The target was a GST C-terminal domain-containing protein from Cyanobacteriota.

Target sequence: MSGVYEILAKIKAKPGMYLGRPSVSDLFMFLVGYECSRSELGIENTEEEEDFYGEFQPWLQKNLGIKTVSSWSKMIMLYCHDEKAGFEKFFSLLDEFKQRNQDLIGNEVNNTSEAVSIGLKH

Starting nanobody: QLQLVESGGGLVQAGGSMRLSCAASGTFVTYAMGWHRQAPGKQRELVAKILGKRTYYDDSVKGRFTISRDNTKNTVYLQMNSLKVEDTAVYYCAAGLPLLIDYEYWGQGTQVTVSS

Predicted starting complex, target first:
Amino acid sequence: MSGVYEILAKIKAKPGMYLGRPSVSDLFMFLVGYECSRSELGIENTEEEEDFYGEFQPWLQKNLGIKTVSSWSKMIMLYCHDEKAGFEKFFSLLDEFKQRNQDLIGNEVNNTSEAVSIGLKH
Amino acid sequence: QLQLVESGGGLVQAGGSMRLSCAASGTFVTYAMGWHRQAPGKQRELVAKILGKRTYYDDSVKGRFTISRDNTKNTVYLQMNSLKVEDTAVYYCAAGLPLLIDYEYWGQGTQVTVSS
Repeated sequence: MSGVYEILAKIKAKPGMYLGRPSVSDLFMFLVGYECSRSELGIENTEEEEDFYGEFQPWLQKNLGIKTVSSWSKMIMLYCHDEKAGFEKFFSLLDEFKQRNQDLIGNEVNNTSEAVSIGLKH
Repeated sequence: QLQLVESGGGLVQAGGSMRLSCAASGTFVTYAMGWHRQAPGKQRELVAKILGKRTYYDDSVKGRFTISRDNTKNTVYLQMNSLKVEDTAVYYCAAGLPLLIDYEYWGQGTQVTVSS
């Protein structure tokens, strides 16, 4: 059980321990450091890591309707008042991202999932 | 430090094919690798990118160009088919960590000239 999703789960559970505070900008830089270290050690990316690293950024750009290139941490902060809100929003978006391919059979389920993740249910 | 050396450029007639190679001096299995090009008087633009098994192409080359990698040779390839005069440019290989927008390592470039 190793890879980016496992470290993200640990950080989500204890952001003070790993980041000093719940912060999406600090999370992004932590993950850059994580990538750098694994690259220096010659550790190959897992399939899940390739999916996250390769697809999350473009998926987020499409999801938010943003055409200018910025890191996903900066894109998330466009919609959040502070770093803690950004941290929480990242994990909400990550859950939505991870479920994006599970809607291949049910288009109605996909629409419902987008409504829940975008708007709070009334 | 990772060093990138491009090869395989040259002169080719429109409609022809060419394969570019980018040899890396060290392992790049964790890096995003890309080909960029710069035509005279234009800005450098991304042509194709590869991360692991995932590939991405600019719309102007989709269906004509194929990026691939051989990790045992630390080499990335750009297969260019159905070449057009508009593909004339210096082609650069680049590499960087997947989360970063900008690539950290760049080759010196190889000239591709497509004649009509």

All structures and effects on binding were computed rather than measured, and may be mistaken.

The first candidate put leucine in place of the binder's Tyr56 (numbering sequentially along each chain), and predicted affinity hardly moved. This CDR2 tyrosine had hydrogen-bonded to the target's Glu55 and the backbone of its Gly54, whereas leucine made no lasting contact, so those bonds seemed dispensable. The starting nanobody remained the working design.

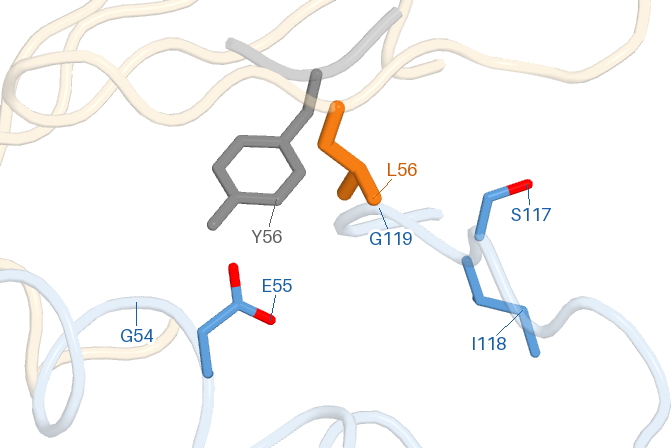
Leucine (orange, new) in place of Tyr56 (gray, old), with target residues in blue, including Gly54 and Glu55. Dashes in these pictures mark polar contacts in a single prediction; the text counts only contacts that most of the models share.

Arginine in place of Gly96 in CDR3 was predicted to improve binding and entered the working design. Neither residue engaged the target consistently, so the contacts did not explain the gain.

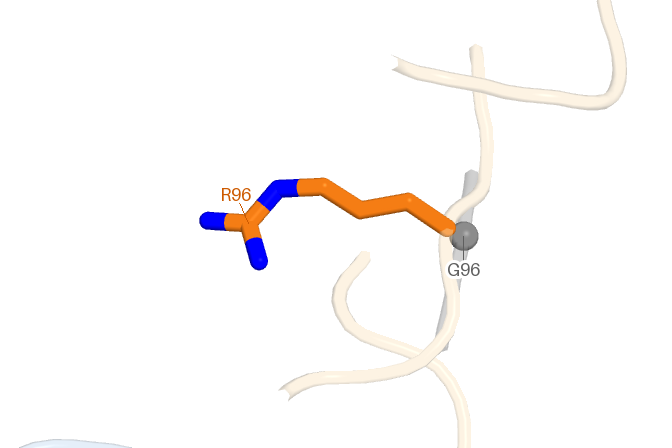
Arginine in place of Gly96, with no target residue near enough to draw.

With asparagine in place of Thr30 in CDR1, predicted affinity rose. Threonine had touched and hydrogen-bonded to target Ser39. Asparagine instead lay against target Glu44 and Asn45, bonding to Asn45 and to the backbone of both Ile43 and Asn45. An amide can both donate and accept hydrogen bonds, which probably suited this loop. The binder's Val29 also gained a backbone hydrogen bond to target Ser39 and contact with Gly42. The change was kept.

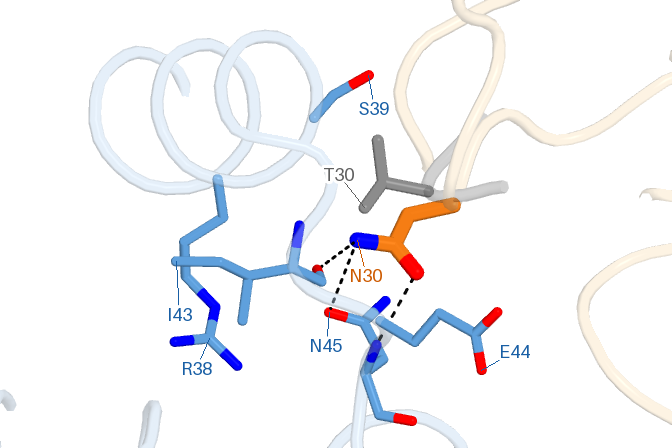
Asparagine in place of Thr30, beside target Ser39, Ile43, Glu44 and Asn45.

A candidate combining glycine in place of the binder's Phe28, isoleucine in place of Val29 and aspartate in place of Leu51 was predicted to impair binding and was dropped. Isoleucine added contacts with target Ser39 and Ile43, but aspartate gave up leucine's packing against target Tyr53. Bringing a carboxylate toward an acidic helix may have hurt, although this candidate could not separate the changes.

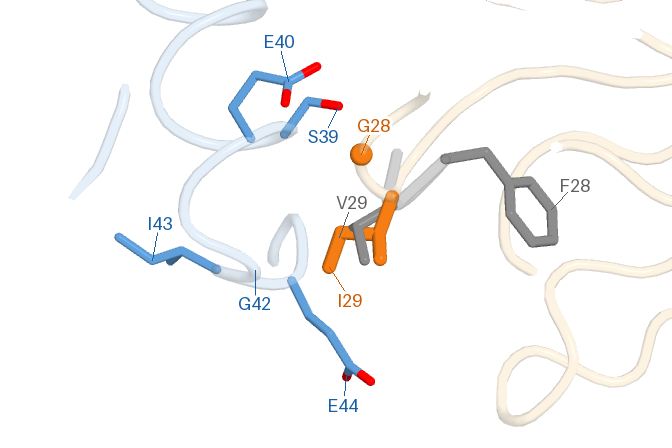
Isoleucine in place of Val29 and glycine in place of Phe28, near target Ser39, Gly42 and Glu44.

Tried alone, glycine in place of the binder's Phe28 also weakened the modelled interaction. Both residues only grazed target Ser39, and CDR3 even gained contacts, so the interface offered no clear cause. Phenylalanine, which was retained, may have supported the shape of CDR1 better than flexible glycine.

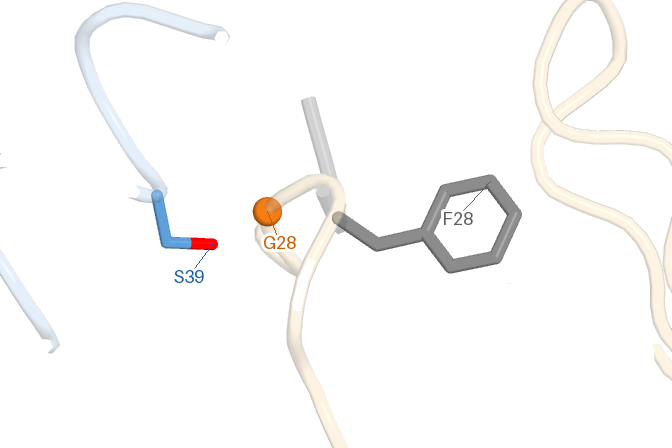
Glycine in place of Phe28, with target Ser39.

With tyrosine in place of Arg96, proline in place of Ile101 and glutamate in place of Asp102, all in CDR3, predicted affinity fell sharply. Isoleucine had covered target Val69, Ser70 and Ser71, while proline scarcely reached Val69. The binder's Leu51 also parted from target Tyr53. Positions 96 and 102 made no stable contact either way, but removing the arginine could have contributed alongside the lost packing. None of the changes was kept.

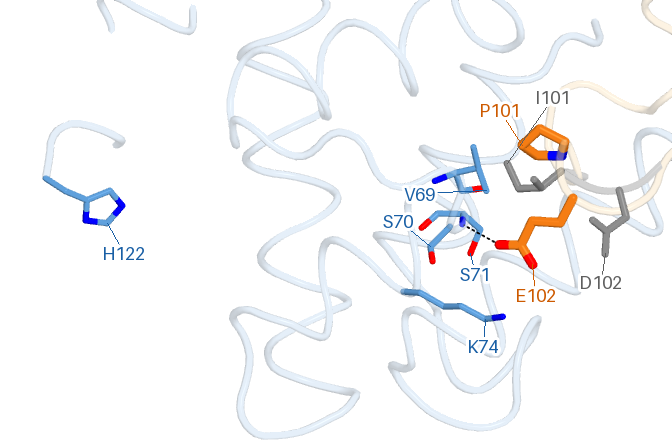
Proline in place of Ile101 and glutamate in place of Asp102, near target Val69 to Ser71 and Lys74.

Together, isoleucine in place of the binder's Val29, aspartate in place of Tyr56 and glycine in place of Asp102 were predicted to be neutral and were not adopted. Isoleucine preserved valine's contacts and added packing against target Ser39. The binder's Tyr56 by now had no persistent partner, like Asp102, so there was apparently little to lose.

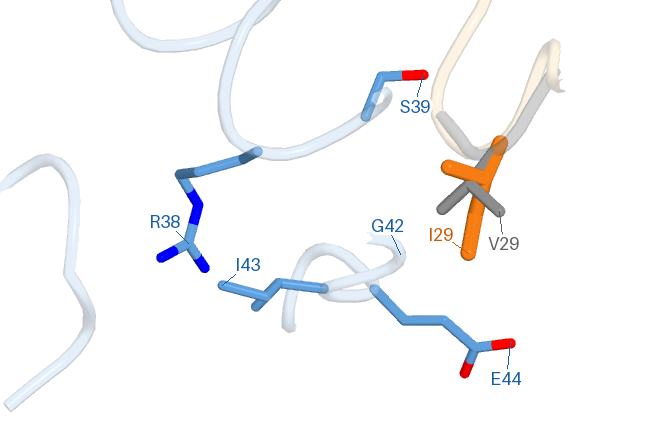
Isoleucine in place of Val29, beside target Ser39, Gly42 and Glu44.

Valine in place of the binder's Ala32, isoleucine in place of Thr55 and leucine in place of Ile101 were jointly predicted to boost binding, and all joined the working design. Positions 32 and 55 had no regular target contact before or after. Leucine rested on target Val69 and Ser70 but missed Ser71, which isoleucine had also reached. Elsewhere, the binder's Val29 gained packing against target Ser39, while its Pro98 left target Glu35. These small shifts neither explained the gain nor singled out one change.

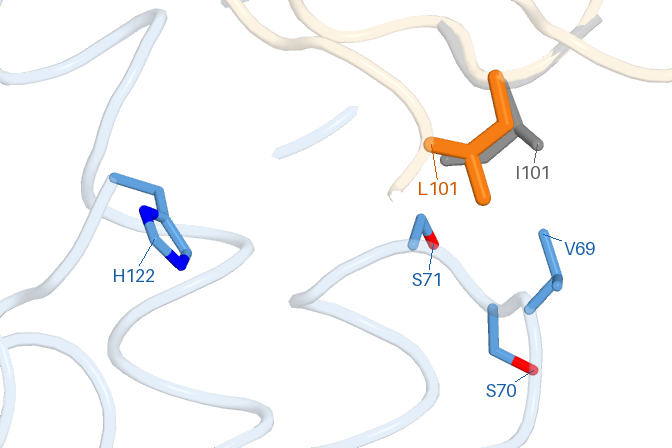
Leucine in place of Ile101, beside target Val69, Ser70 and Ser71.

Glutamate in place of the binder's Asn30 was predicted to be strongly deleterious. It still hydrogen-bonded to target Asn45 but lost the bond to the Ile43 backbone, and the binder's Val29 let go of target Ser39 and Gly42. A carboxylate cannot donate hydrogen bonds and may also have been repelled by target Glu44. Asparagine stayed.

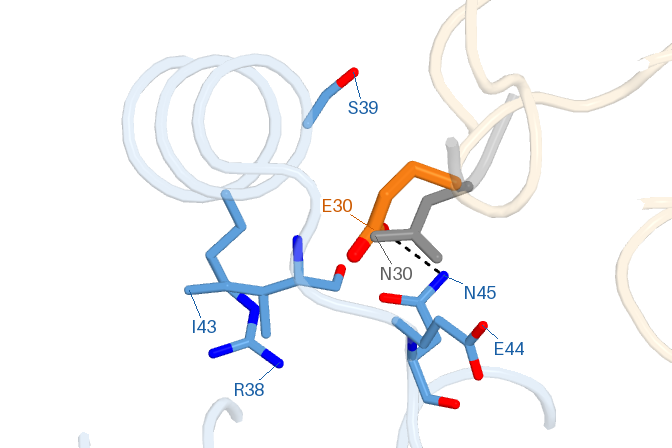
Glutamate in place of Asn30, near target Ser39 and Ile43 to Asn45.

With leucine in place of the binder's Asn30, the modelled interaction became much weaker, and this candidate was discarded. Leucine touched target Arg38, Ser39, Glu44 and Asn45 but made none of asparagine's hydrogen bonds, and the binder's Val29 lost its bond to target Ser39. Packing alone was apparently a poor substitute.

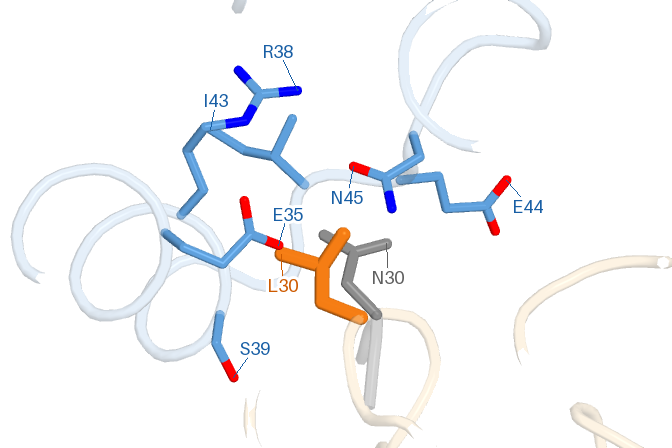
Leucine in place of Asn30, near target Arg38, Ser39, Glu44 and Asn45.

Tyrosine in place of Leu101 in CDR3 was predicted to diminish binding. It kept contact with target Val69 and hydrogen-bonded to Gln57, but left Ser70. A branched aliphatic side chain seemed to fit this target loop better, and leucine remained.

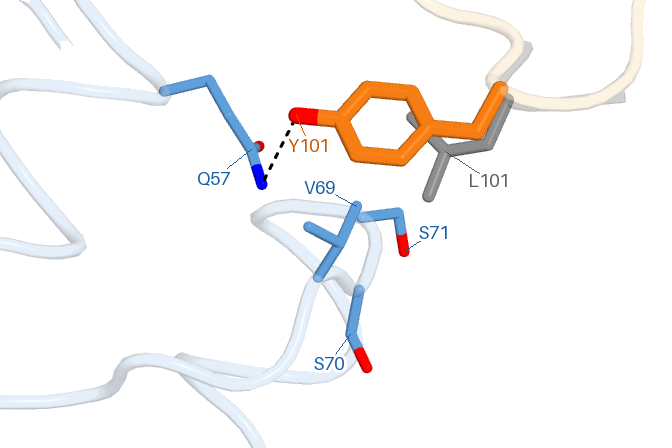
Tyrosine in place of Leu101, with target Gln57, Val69 and Ser70.

With aspartate in place of the binder's Leu51, glutamate in place of Arg54 and isoleucine in place of Leu100, predicted affinity fell. Aspartate lost the contact with target Tyr53, and glutamate exchanged salt bridges to target Asp51 and Glu55 for a like charge near Glu55. Isoleucine still met target Val32, though the binder's Leu99 lost target Trp72. Charge repulsion was a plausible but unisolated cause, and the candidate was set aside.

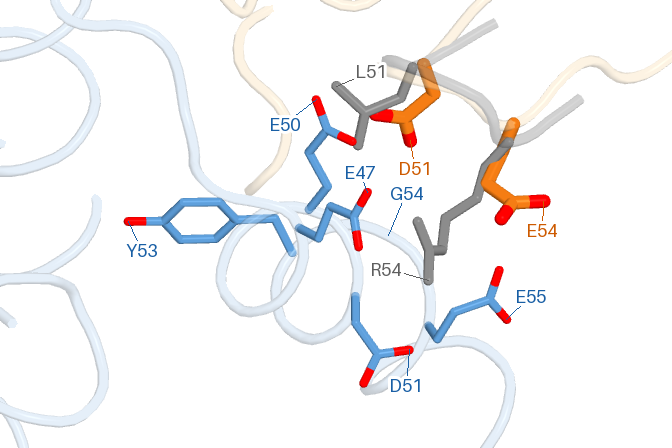
Glutamate in place of Arg54 and aspartate in place of Leu51, facing target Asp51, Tyr53 and Glu55.

Tyrosine in place of Gly52 in CDR2 was predicted to impair binding and was not kept. Where glycine had only brushed target Glu50, tyrosine leaned on it and hydrogen-bonded to Asn45. However, the binder's Val29 lost its hold on target Ser39 and Gly42, suggesting that the added bulk displaced CDR1.

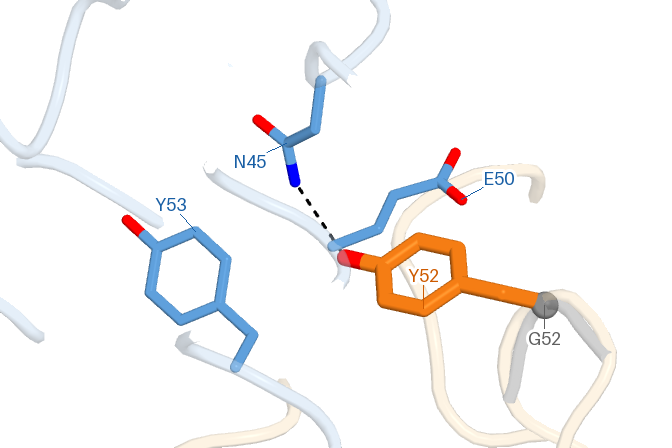
Tyrosine in place of Gly52, with the old binder overlaid on the new pose, near target Asn45, Glu50 and Tyr53.

Asparagine in place of the binder's Val29, tyrosine in place of Asn30 and lysine in place of Arg54 were together predicted to diminish binding greatly, and none was carried forward. Position 29 lost target Ser39 and Gly42 while gaining a backbone hydrogen bond to Asn45. Tyrosine merely lay against target Ser39, without the former bonds to Ile43 and Asn45. Since lysine preserved both salt bridges, the CDR1 changes were the likelier cause.

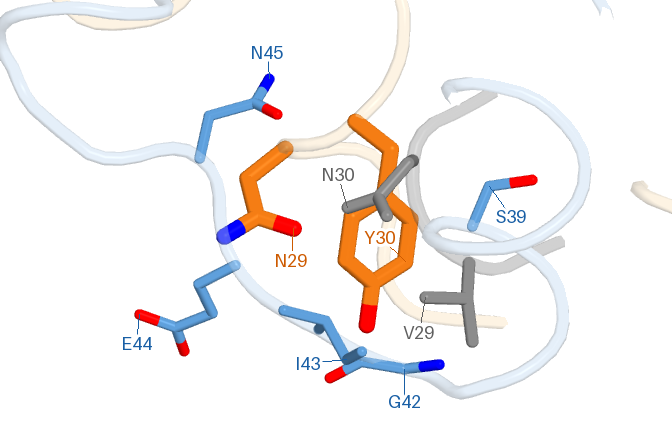
Tyrosine in place of Asn30 and asparagine in place of Val29, near target Ser39 and Gly42 to Asn45.

Proline in place of the binder's Leu51 weakened the modelled interaction, so leucine stayed. The packing against target Tyr53 vanished, as did that of the binder's Arg54 against target Asp51. Like the candidates with aspartate here, this suggested that position 51 needed to reach the tyrosine, though proline may also have strained the backbone.

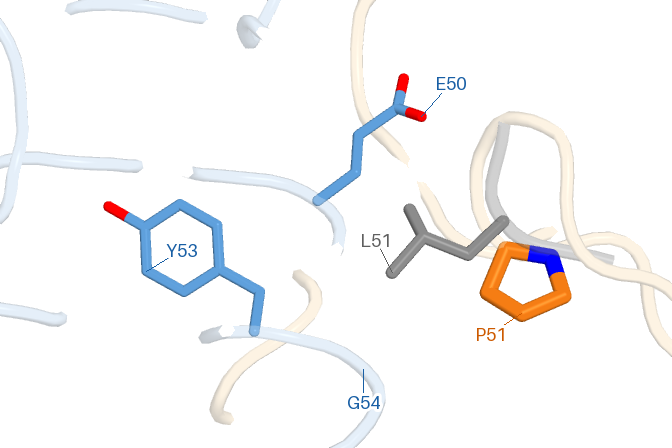
Proline in place of Leu51, with target Glu50, Tyr53 and Gly54.

Tyrosine in place of the binder's Arg54 was predicted to be neutral. The salt bridges to target Asp51 and Glu55 gave way to a hydrogen bond with Asp51 and broader packing across Glu50, Asp51, Gly54 and Glu55. Covering more of the helix may have made up for the lost charge. The working design kept arginine.

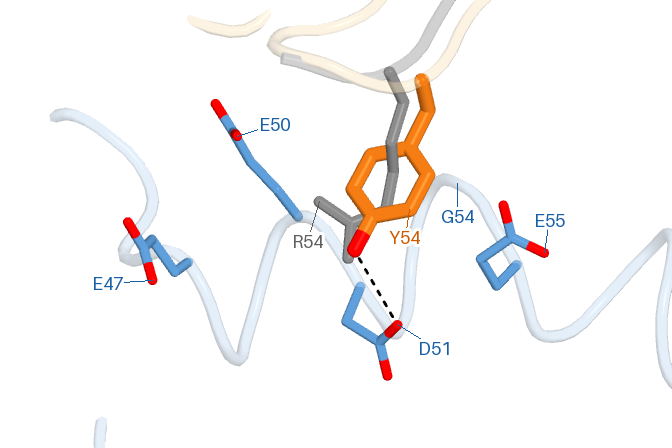
Tyrosine in place of Arg54, beside target Glu50, Asp51, Gly54 and Glu55.

Threonine in place of the binder's Val29 left predicted affinity essentially unchanged and was not adopted. Similar to valine in shape, it made the same contacts with target Ser39, Gly42 and Glu44. The hydrogen bond to Ser39 came from the binder's backbone, which probably helped it survive the change.

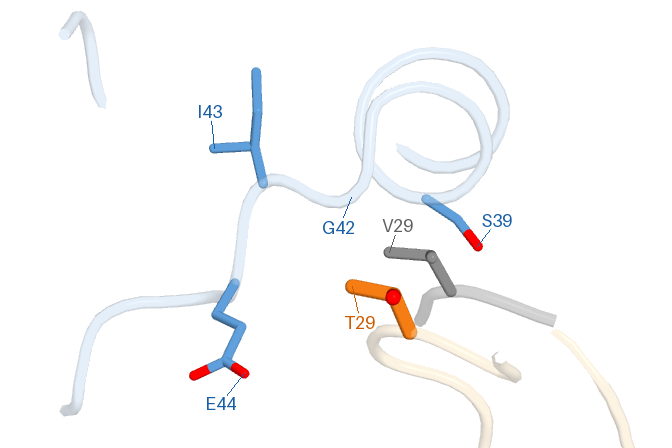
Threonine in place of Val29, beside target Ser39, Gly42 and Glu44.

With isoleucine in place of the binder's Val29, phenylalanine in place of Leu51 and isoleucine in place of Leu101, the modelled interaction was about as strong as before. Position 29 kept its partners, phenylalanine held target Tyr53 while adding Glu50 and Gly54, and position 101 regained target Ser71. These hydrophobic exchanges seemed tolerated as a group, but the working design stayed as it was.

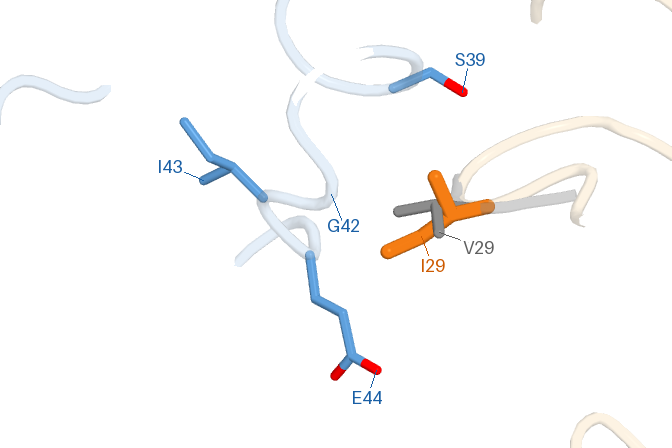
Isoleucine in place of Val29, with target Ser39 and Gly42 to Glu44.

Asparagine in place of the binder's Arg54 made little difference to predicted affinity, and arginine was retained. Asparagine formed no salt bridges but touched target Gly54 and Glu55 and hydrogen-bonded to the latter. As with tyrosine, a neutral hydrogen-bonding side chain appeared to suffice.

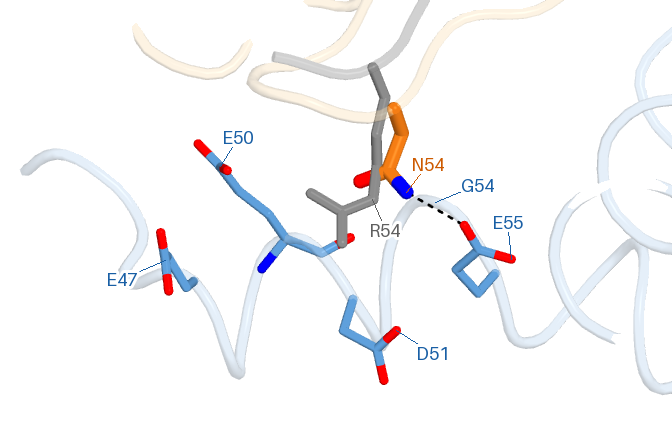
Asparagine in place of Arg54, near target Asp51, Gly54 and Glu55.

The best design overall was the eighth candidate, with asparagine in place of Thr30, valine in place of Ala32, isoleucine in place of Thr55, arginine in place of Gly96 and leucine in place of Ile101. It was predicted to bind far better than the starting nanobody, and its interface was modelled with confidence.

Final nanobody: QLQLVESGGGLVQAGGSMRLSCAASGTFVNYVMGWHRQAPGKQRELVAKILGKRIYYDDSVKGRFTISRDNTKNTVYLQMNSLKVEDTAVYYCAARLPLLLDYEYWGQGTQVTVSS

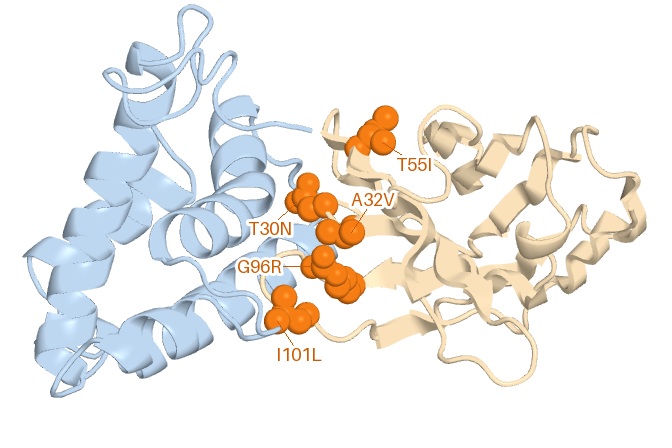
The final complex, with the target pale blue, the binder pale orange and the side chains that differ from the start as orange spheres.

Against this target, the predictions favored a hydrophobic CDR3 combined with precise hydrogen bonding from CDR1. The binder's Leu99 sat among target Phe28, Leu31, Val32, Tyr53 and Trp72, its backbone bonded to Glu35. Beside it, the binder's Leu97, Pro98 and Leu100 extended the patch, although none of these four positions was varied alone. Position 101 did best with leucine or isoleucine against target Val69 and Ser70.

The clearest preference was for asparagine at binder position 30, bonded to the target loop from Ile43 to Asn45. Position 29 accepted valine, threonine or isoleucine. Position 51 suited a large hydrophobic side chain reaching target Tyr53, and position 54 one that could bond to the target's acidic helix, with or without a positive charge. The binder's Phe28 and Arg96 were favored despite little direct contact, while its Val32 and Ile55 were supported only together with Leu101.

The predictions argued against glutamate or leucine at binder position 30, glycine at 28, proline at 51 and tyrosine at 52 or 101. Acidic residues at 51 and 54, tyrosine at 30 and proline at 101 also looked unfavorable, though only in combined changes. New contacts seldom paid off in the models when CDR1 lost its hydrogen bonds in exchange.